The site on this target, an IPExxxVDY family protein from Tunicatimonas, poses a problem of mixed chemistry. Strands, loops and a helix bring acidic, basic and greasy side chains close together, and a nanobody must suit them all with its three binding loops, CDR1 to CDR3. Structures and outcomes here are computed rather than measured, with each effect coming from a comparison of predicted interfaces.

Target sequence: MRTSLDISFQYDFVLFGINSPVKEYKLAWLLNQTCICHFKKDQDITLNKDGAATVSFTHYRYQRASQVWRLLENRPSESGLPDIYLMPELSEWNFLLWLHDPGEHISLSQLQQNLKTIPDIESFSQISVDLLANKDNLLF

Starting nanobody: QVQLVESGGGLVQPRGSLRLSCAASGFTIDNYRLSWYRQAPGKEREMVSTISISGSTTNYSDSVKGRFTISRDNAKNTVYLHMNSLKPEDTAVYYCNAGGGRFSPWGQGTQVTVSS

Modelled complex:
């Protein structure tokens, strides 16, 4: 029984795709220097894929009051694995920036301006979350 | 459909100039680093130039530095390569790309031929 549509207010988050050639720890550090946040390594996100053991995806988390931000690697943390994605429909993005800010004071336009200044970011885009087939993978 | 279409190539004499254009459709270039590559016959595709998302940082391969200038016009959804002091060694098919090649497919490119 899926209740994601029935409790849509619990999925009130903003999602960005980010392409960057740097490692996840470097991107987290760059975001901390630029975007007024303090990402720290958190427990990996794990999925159980058909015919394979648990697959893990690197995860950094920042929390301040009611704000929670997550930086997620969209490809597995272990190298050499096949093209298994946290969000397969978003395979063109190797990182996902997940933002929940219900008491919100962060400007999304200011966040995007800050992202533009990071030379190691090759591209980014806000992602519409309404039609994501694998949205349950992003419920924390 | 995401597409980048190169144009402006042609036959030019040594020390001549050309301006290449690359028009994007199906997306806006605003949040993408943009690049020009080239491929001569029998050679691998090589980077020529890049321009950052903000437009404030440009990079050039050593072979074109000082002669080529990359620019972007987000309002026209277009990236340019101004090519001056052309040499026979610049003969190649030129391609543009967005997001380090990860996002957009390669187009057919535009042929630049520098005659002897």
């Amino acid at each position: 029984m899926r209740t994601s549509l029935d409790i849509s207010f619990q999925y009130d988050f903003v999602l960005f795709g980010i392409n960057s050639p740097v490692k996840e720890y470097k991107l987290a550090w760059l975001l901390n220097q630029t975007c007024i946040c303090h990402f720290k390594k958190d427990q990996d996100i794990t999925l159980n894929k058909d015919g394979a053991a648990t697959v893990s995806f690197t995860h950094y988390r920042y929390q301040r009051a009611s704000q929670v931000w997550r930086l997620l690697e969209n490809r597995p943390s272990e190298s050499g694995l096949p093209d298994i994605y946290l969000m397969p429909e978003l395979s063109e993005w190797n990182f996902l920036l997940w933002l929940h800010d219900p008491g919100e004071h962060i400007s999304l336009s200011q966040l995007q301006q800050n992202l533009k200044t990071i030379p190691d970011i090759e591209s980014f885009s806000q992602i519409s979350v309404d039609l994501l087939a694998n949205k349950d993978n992003l419920l924390f | 459909q995401v597409q980048l279409v190169e144009s402006g190539g042609g036959l030019v004499q040594p020390r001549g100039s050309l301006r290449l254009s690359c028009a994007a459709s199906g997306f806006t270039i605003d949040n993408y680093r943009l690049s020009w590559y080239r491929q001569a016959p029998g050679k691998e595709r090589e980077m020529v130039s890049t321009i950052s998302i903000s437009g404030s940082t440009t990079n050039y391969s050593d072979s074109v530095k000082g002669r080529f200038t990359i620019s972007r016009d987000n309002a026209k959804n277009t990236v340019y390569l101004h090519m001056n002091s052309l040499k026979p060694e610049d003969t190649a098919v030129y391609y543009c790309n967005a997001g380090g090649g990860r996002f957009s497919p390669w187009g057919q490119g535009t042929q630049v031929t520098v005659s002897s």

Numbering runs sequentially along each chain and follows no antibody scheme. At the start, binder N31, Y32 and R33 in CDR1 lie along the target strand from E122 to F124. Binder I53 in CDR2 rests against target K116, I121 and F124, while binder R102 in CDR3 touches target N19 and forms a salt bridge with E122. Every swap is made in the nanobody, and each round is compared with the reference, the best design so far.

Round 1. What happens when R33K in CDR1 is combined with S52T in CDR2?

Result: The pair is predicted to strengthen binding and becomes the reference. Binder K33 keeps the arginine's backbone hydrogen bond and packing with target E122, though the salt bridge is absent from this model. Neither serine nor threonine at 52 makes steady contact. The contacts do not explain the gain, and neither swap can take sole credit.

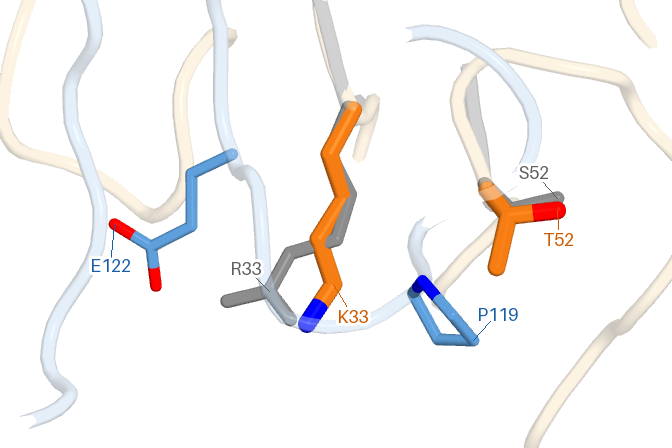
R33K and S52T near target P119 and E122, with old side chains in gray, new ones in orange and target residues in blue. These views use one predicted model apiece and draw its polar contacts as dashes; the text counts only contacts that most of the models share.

Round 2. How does the design respond to I53K and R102Y?

Result: Predicted affinity falls sharply, and the reference stays. Binder I53 had nestled against target K116, I121 and F124, while R102 touched target P21 and paired with E122. The variant cannot be placed on the target with confidence, so its contacts are unknown. A lysine beside greasy residues and another lysine could be costly, as could the loss of the arginine's charge.

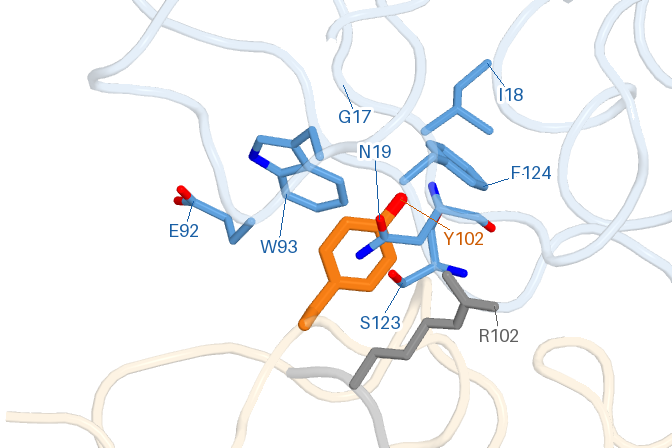
R102Y, with the variant laid onto the earlier design's pose, near target residues including N19, E92, W93 and S123.

Round 3. What do S54D in CDR2 and G100F in CDR3 do together?

Result: Predicted affinity rises, and both swaps are carried forward. Binder D54 settles against target K116, which serine only grazed, plausibly helped by their opposite charges. Binder F100 brushes target N19 and E92, where glycine brushed E122. Elsewhere, binder G99 gains a backbone hydrogen bond to target S123, and R102 gains a salt bridge with target D83 and a hydrogen bond to Y85. Part of the benefit may therefore come from a reseated CDR3.

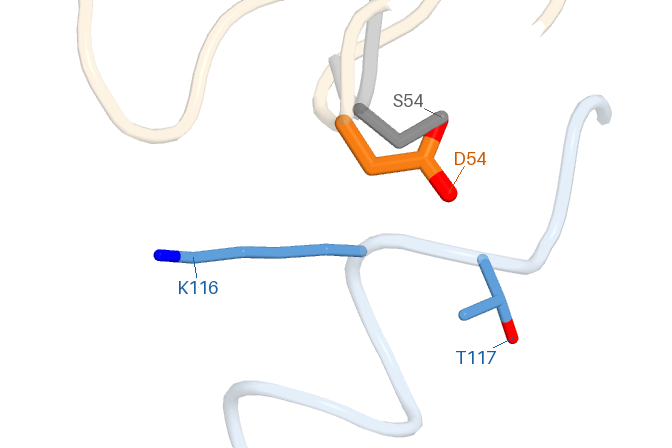
S54D beside target K116 and T117.

Round 4. What is the effect of N31A with G99F?

Result: These swaps are predicted to weaken binding and are dropped. Binder A31 retains the backbone hydrogen bond and packing with target F124. Binder F99 keeps the backbone bond to target S123 and adds contact with E122. No lost contact accounts for the decline, although a bulky ring in place of glycine might strain the loop.

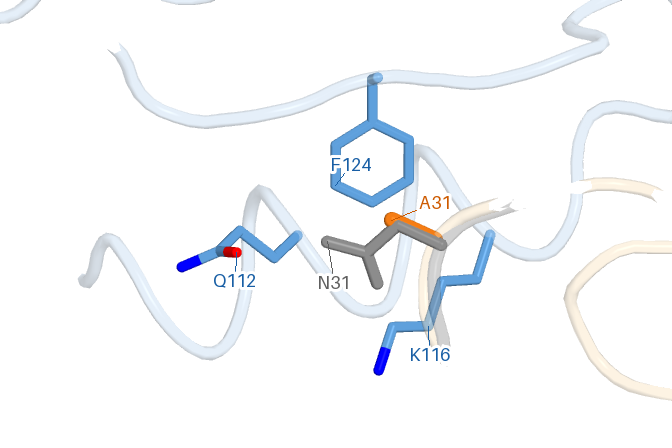
N31A with target Q112, K116 and F124.

Round 5. What follows from F103N alone, in CDR3?

Result: The swap is predicted to boost binding and joins the reference. Binder F103 lay against target S91 and E92, whereas N103 has no lasting contact with the target. One possible reading is that a large hydrophobic ring suits this polar, acidic loop poorly. Giving up a contact can improve a design.

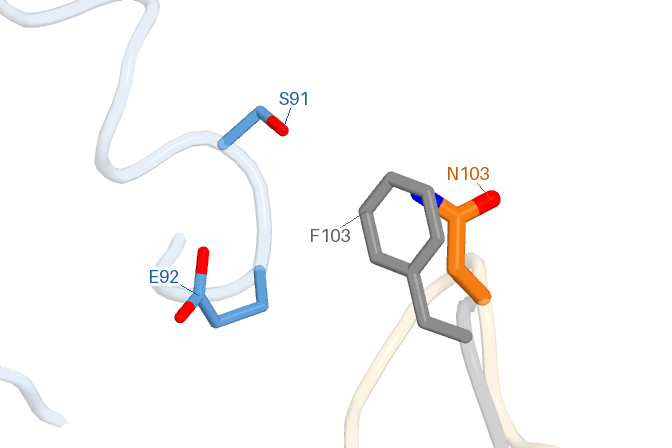
F103N near target S91 and E92.

Round 6. How does R102W compare with the reference?

Result: Predicted affinity is much lower, so arginine stays. Despite lying near the like charge of target R75, binder R102 formed a salt bridge with target D83 and a hydrogen bond to Y85. Tryptophan makes neither and only skims target N94. This single swap suggests that the site favors a long, flexible, positively charged hydrogen bond donor.

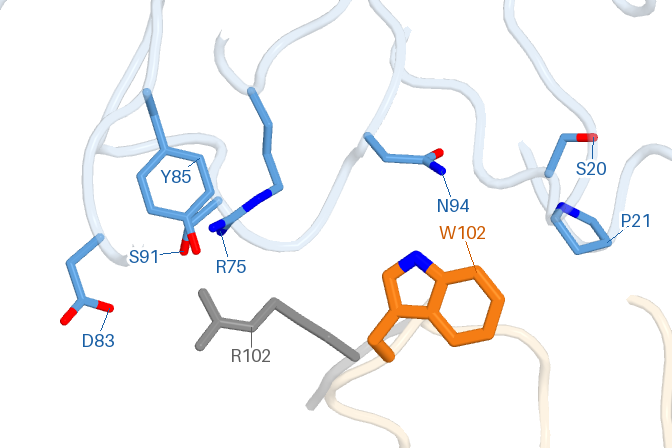
R102W among target residues including R75, D83, Y85 and N94.

Round 7. What comes of pairing N31L with N103Q?

Result: The combination is predicted to diminish binding greatly and is set aside. Binder L31 still touches target F124 but loses the backbone hydrogen bond, while Q103 makes faint contact with target E92. Binder I53 leaves target I121, K33 bonds to the backbone of target P119, and D54 gains a backbone bond with target K116 and contact with T117. The binder seems to shift, with the new contacts failing to make up for the looser strand pairing.

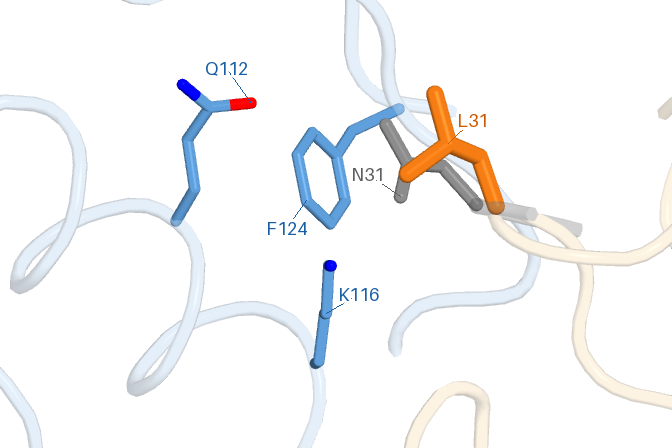
N31L with target Q112, K116 and F124.

Round 8. What happens in CDR2 with I53M and D54G?

Result: Predicted affinity falls steeply, leaving the reference unchanged. Binder M53 covers the same target residues as isoleucine and reaches E122 and S123 as well. Binder G54 gives up the aspartate's contact with target K116. That loss may matter, or flexible methionine may fit less snugly than branched isoleucine; this round cannot separate the two.

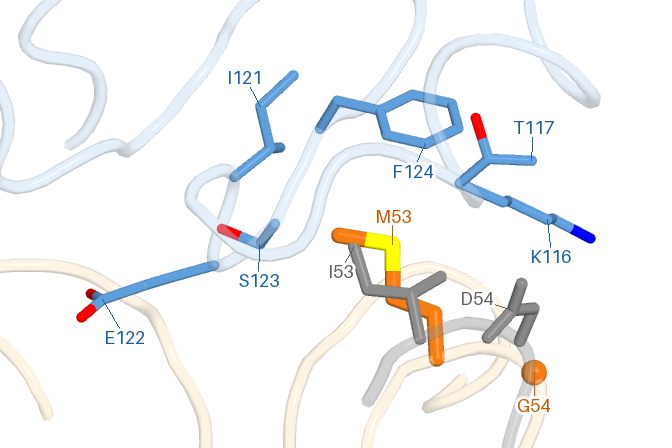
I53M and D54G beside target K116, T117 and the stretch from I121 to F124.

Round 9. What does G99S do by itself?

Result: Predicted affinity is higher, and S99 is carried forward. It keeps glycine's backbone hydrogen bond to target S123, adds one to target N19 and rests against E122. Binder R102 also comes to lie against target S91 and E92. A small side chain may steady the loop without the bulk of the phenylalanine tried in round 4.

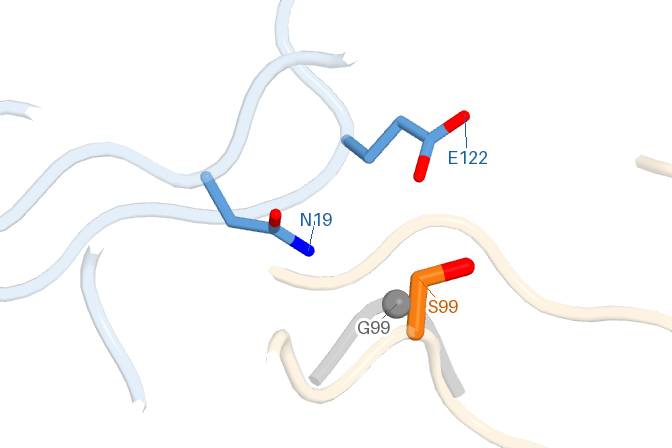
G99S beside target N19 and E122.

Round 10. How do D54F and R102Y fare as a pair?

Result: They are predicted to weaken binding severely, and neither is kept. Binder F54 scarcely reaches target K116. Binder Y102 leans on target R75 and Y85, in place of the arginine's hydrogen bond to Y85 and contact with S91 and E92. Binder T52 also loses a contact it had acquired with target P119. Both swaps remove a charge that complements a nearby target residue, so either could be responsible.

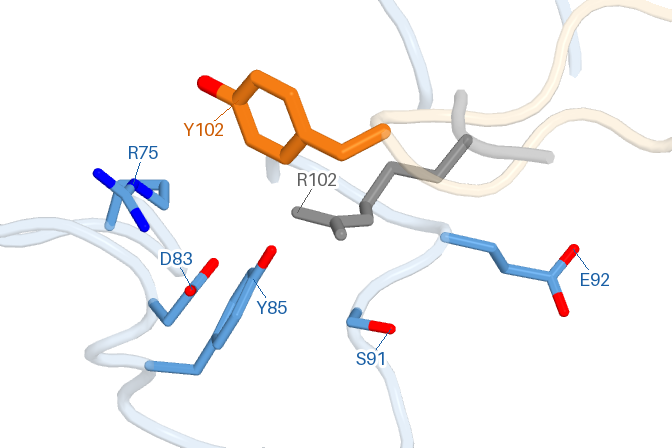
R102Y among target R75, D83, Y85, S91 and E92.

Round 11. What changes with Y32R and D54Q?

Result: Predicted affinity is far lower, and the reference holds. Binder R32 touches target S123 as tyrosine did, and Q54 touches target T117 as well as K116. Farther away, binder T52 parts from target P119, and R102 from target S91 and E92. The loss of the aromatic ring or the negative charge may unsettle the neighboring loops.

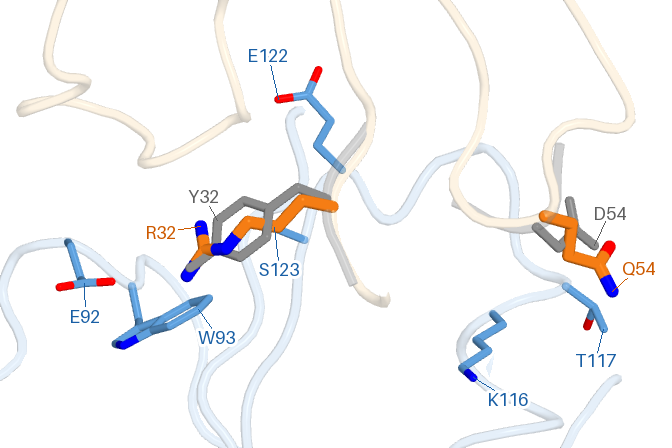
Y32R and D54Q with target E92, W93, K116, T117, E122 and S123.

Round 12. Where do I53M and F100G take the design?

Result: They are predicted to diminish binding substantially and are discarded. Binder M53 again extends to target S123, while G100 grazes target E122 instead of N19. Binder K33 gains a bond to the backbone of target P119, but T52 loses P119, D54 loses target K116, and S99 loses its bond to target N19. Methionine's wider reach has brought no net benefit in either pairing, though its own effect remains unknown.

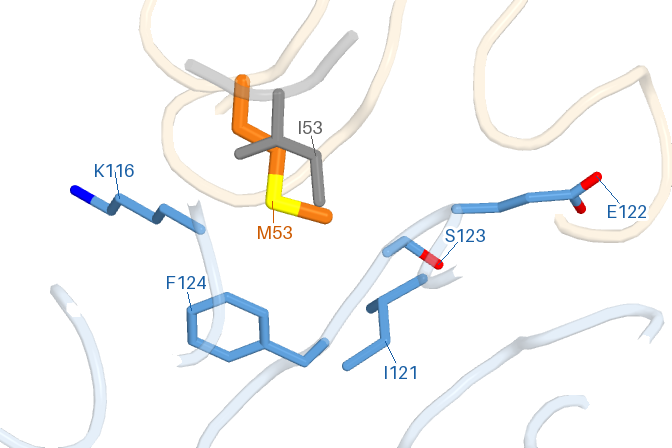
I53M against target K116 and I121 to F124.

Round 13. What is the outcome of K33Q with R102L?

Result: Predicted affinity falls, so both basic residues remain. In the current reference, binder K33 forms a salt bridge with target E122; neutral glutamine keeps only the backbone bond and packing. Binder L102 cannot hydrogen bond to target Y85, hardly touches it, and leaves S91 and E92. Binder S99 also loses its bond to target N19. Either missing charge could contribute.

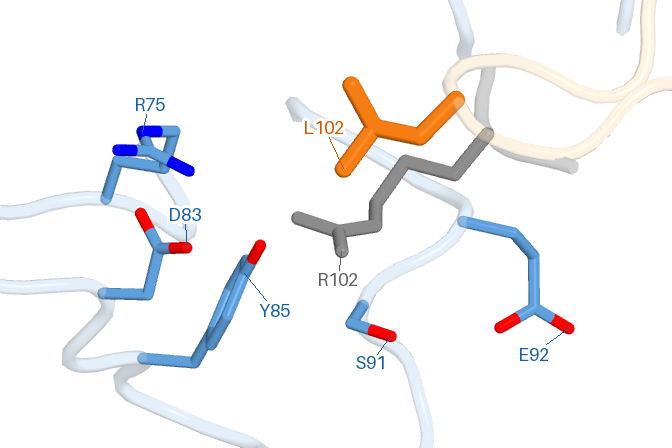
R102L among target R75, D83, Y85, S91 and E92.

Round 14. What does N31S do in CDR1?

Result: Predicted affinity is essentially unchanged, and the reference keeps N31. Serine preserves the backbone pairing and packing with target F124 and adds a further hydrogen bond to its backbone. Binder D30 gains a salt bridge with target K116. These additions bring no clear gain, perhaps because exposed polar groups bond about as well to water.

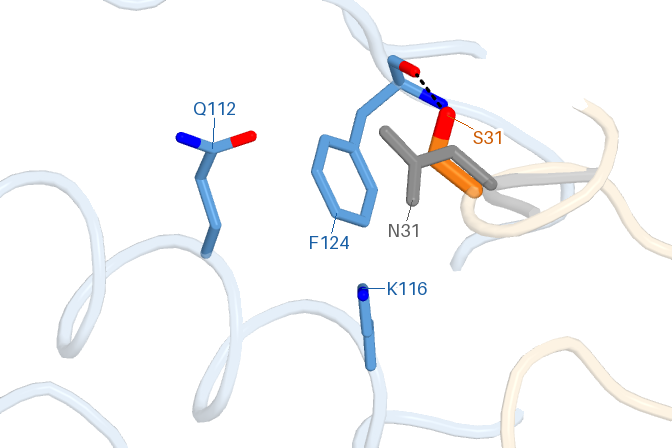
N31S with target Q112, K116 and F124.

Round 15. How does F100I affect the design?

Result: The swap is predicted to weaken binding, so F100 stays. Phenylalanine only brushes target N19, and isoleucine brushes N19 and E92. However, binder S99 loses its bond to target N19, and R102 loses contact with target S91 and E92. The ring probably matters more for shaping CDR3 than for touching the target.

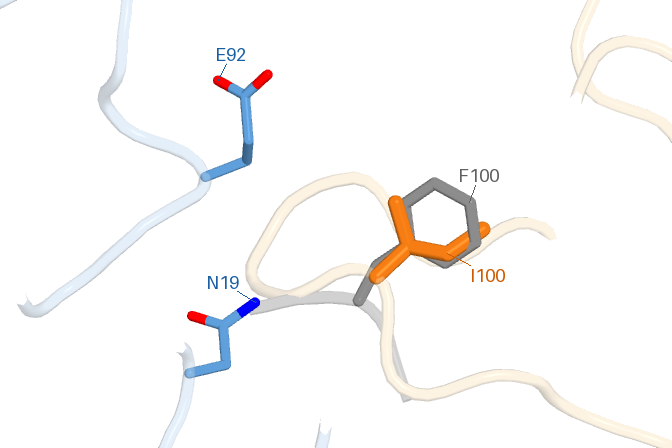
F100I near target N19 and E92.

The best design overall is the reference from round 9, carrying R33K, S52T, S54D, G99S, G100F and F103N. Its interface is modelled with confidence, and its predicted affinity is much higher than that of the starting nanobody.

Final nanobody: QVQLVESGGGLVQPRGSLRLSCAASGFTIDNYKLSWYRQAPGKEREMVSTITIDGSTTNYSDSVKGRFTISRDNAKNTVYLHMNSLKPEDTAVYYCNASFGRNSPWGQGTQVTVSS

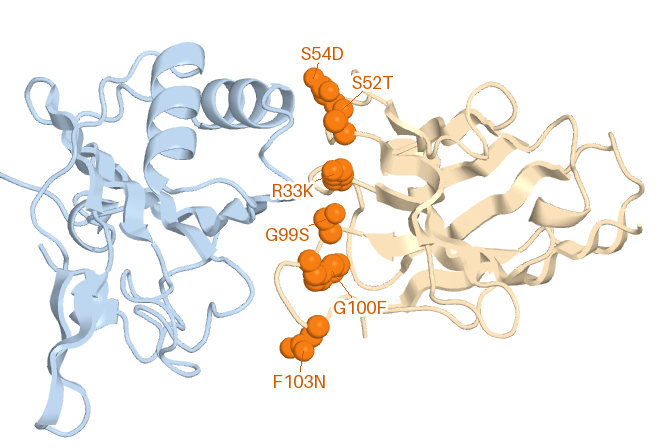
The whole final complex, with the target in pale blue, the binder in pale orange and side chains that differ from the start as orange spheres.

For this target, the predictions favor backbone pairing along the strand from E122 to F124. In CDR1, that goes with a small polar residue at 31, asparagine or serine, plus tyrosine at 32 against target S123 and lysine at 33 facing target E122. In CDR2, they favor hydrophobic isoleucine at 53 against target I121 and F124, with aspartate at 54 beside target K116 and threonine at 52 against target P119. Support for 32, 33 and the CDR2 positions comes only from paired swaps.

The single swaps speak most clearly about CDR3. They favor small serine at 99 bonding to target N19 and S123, phenylalanine over isoleucine at 100, arginine at 102 reaching target Y85, S91 and E92, and asparagine over phenylalanine at 103. Binder G101 adds a backbone bond with target E92. The predictions argue against aromatic or greasy replacements for R102 and, less directly, against removing the charge at 54, replacing I53 or putting leucine at 31. Extra contacts alone are a poor guide, so check what each swap does to the bonds its neighbors make.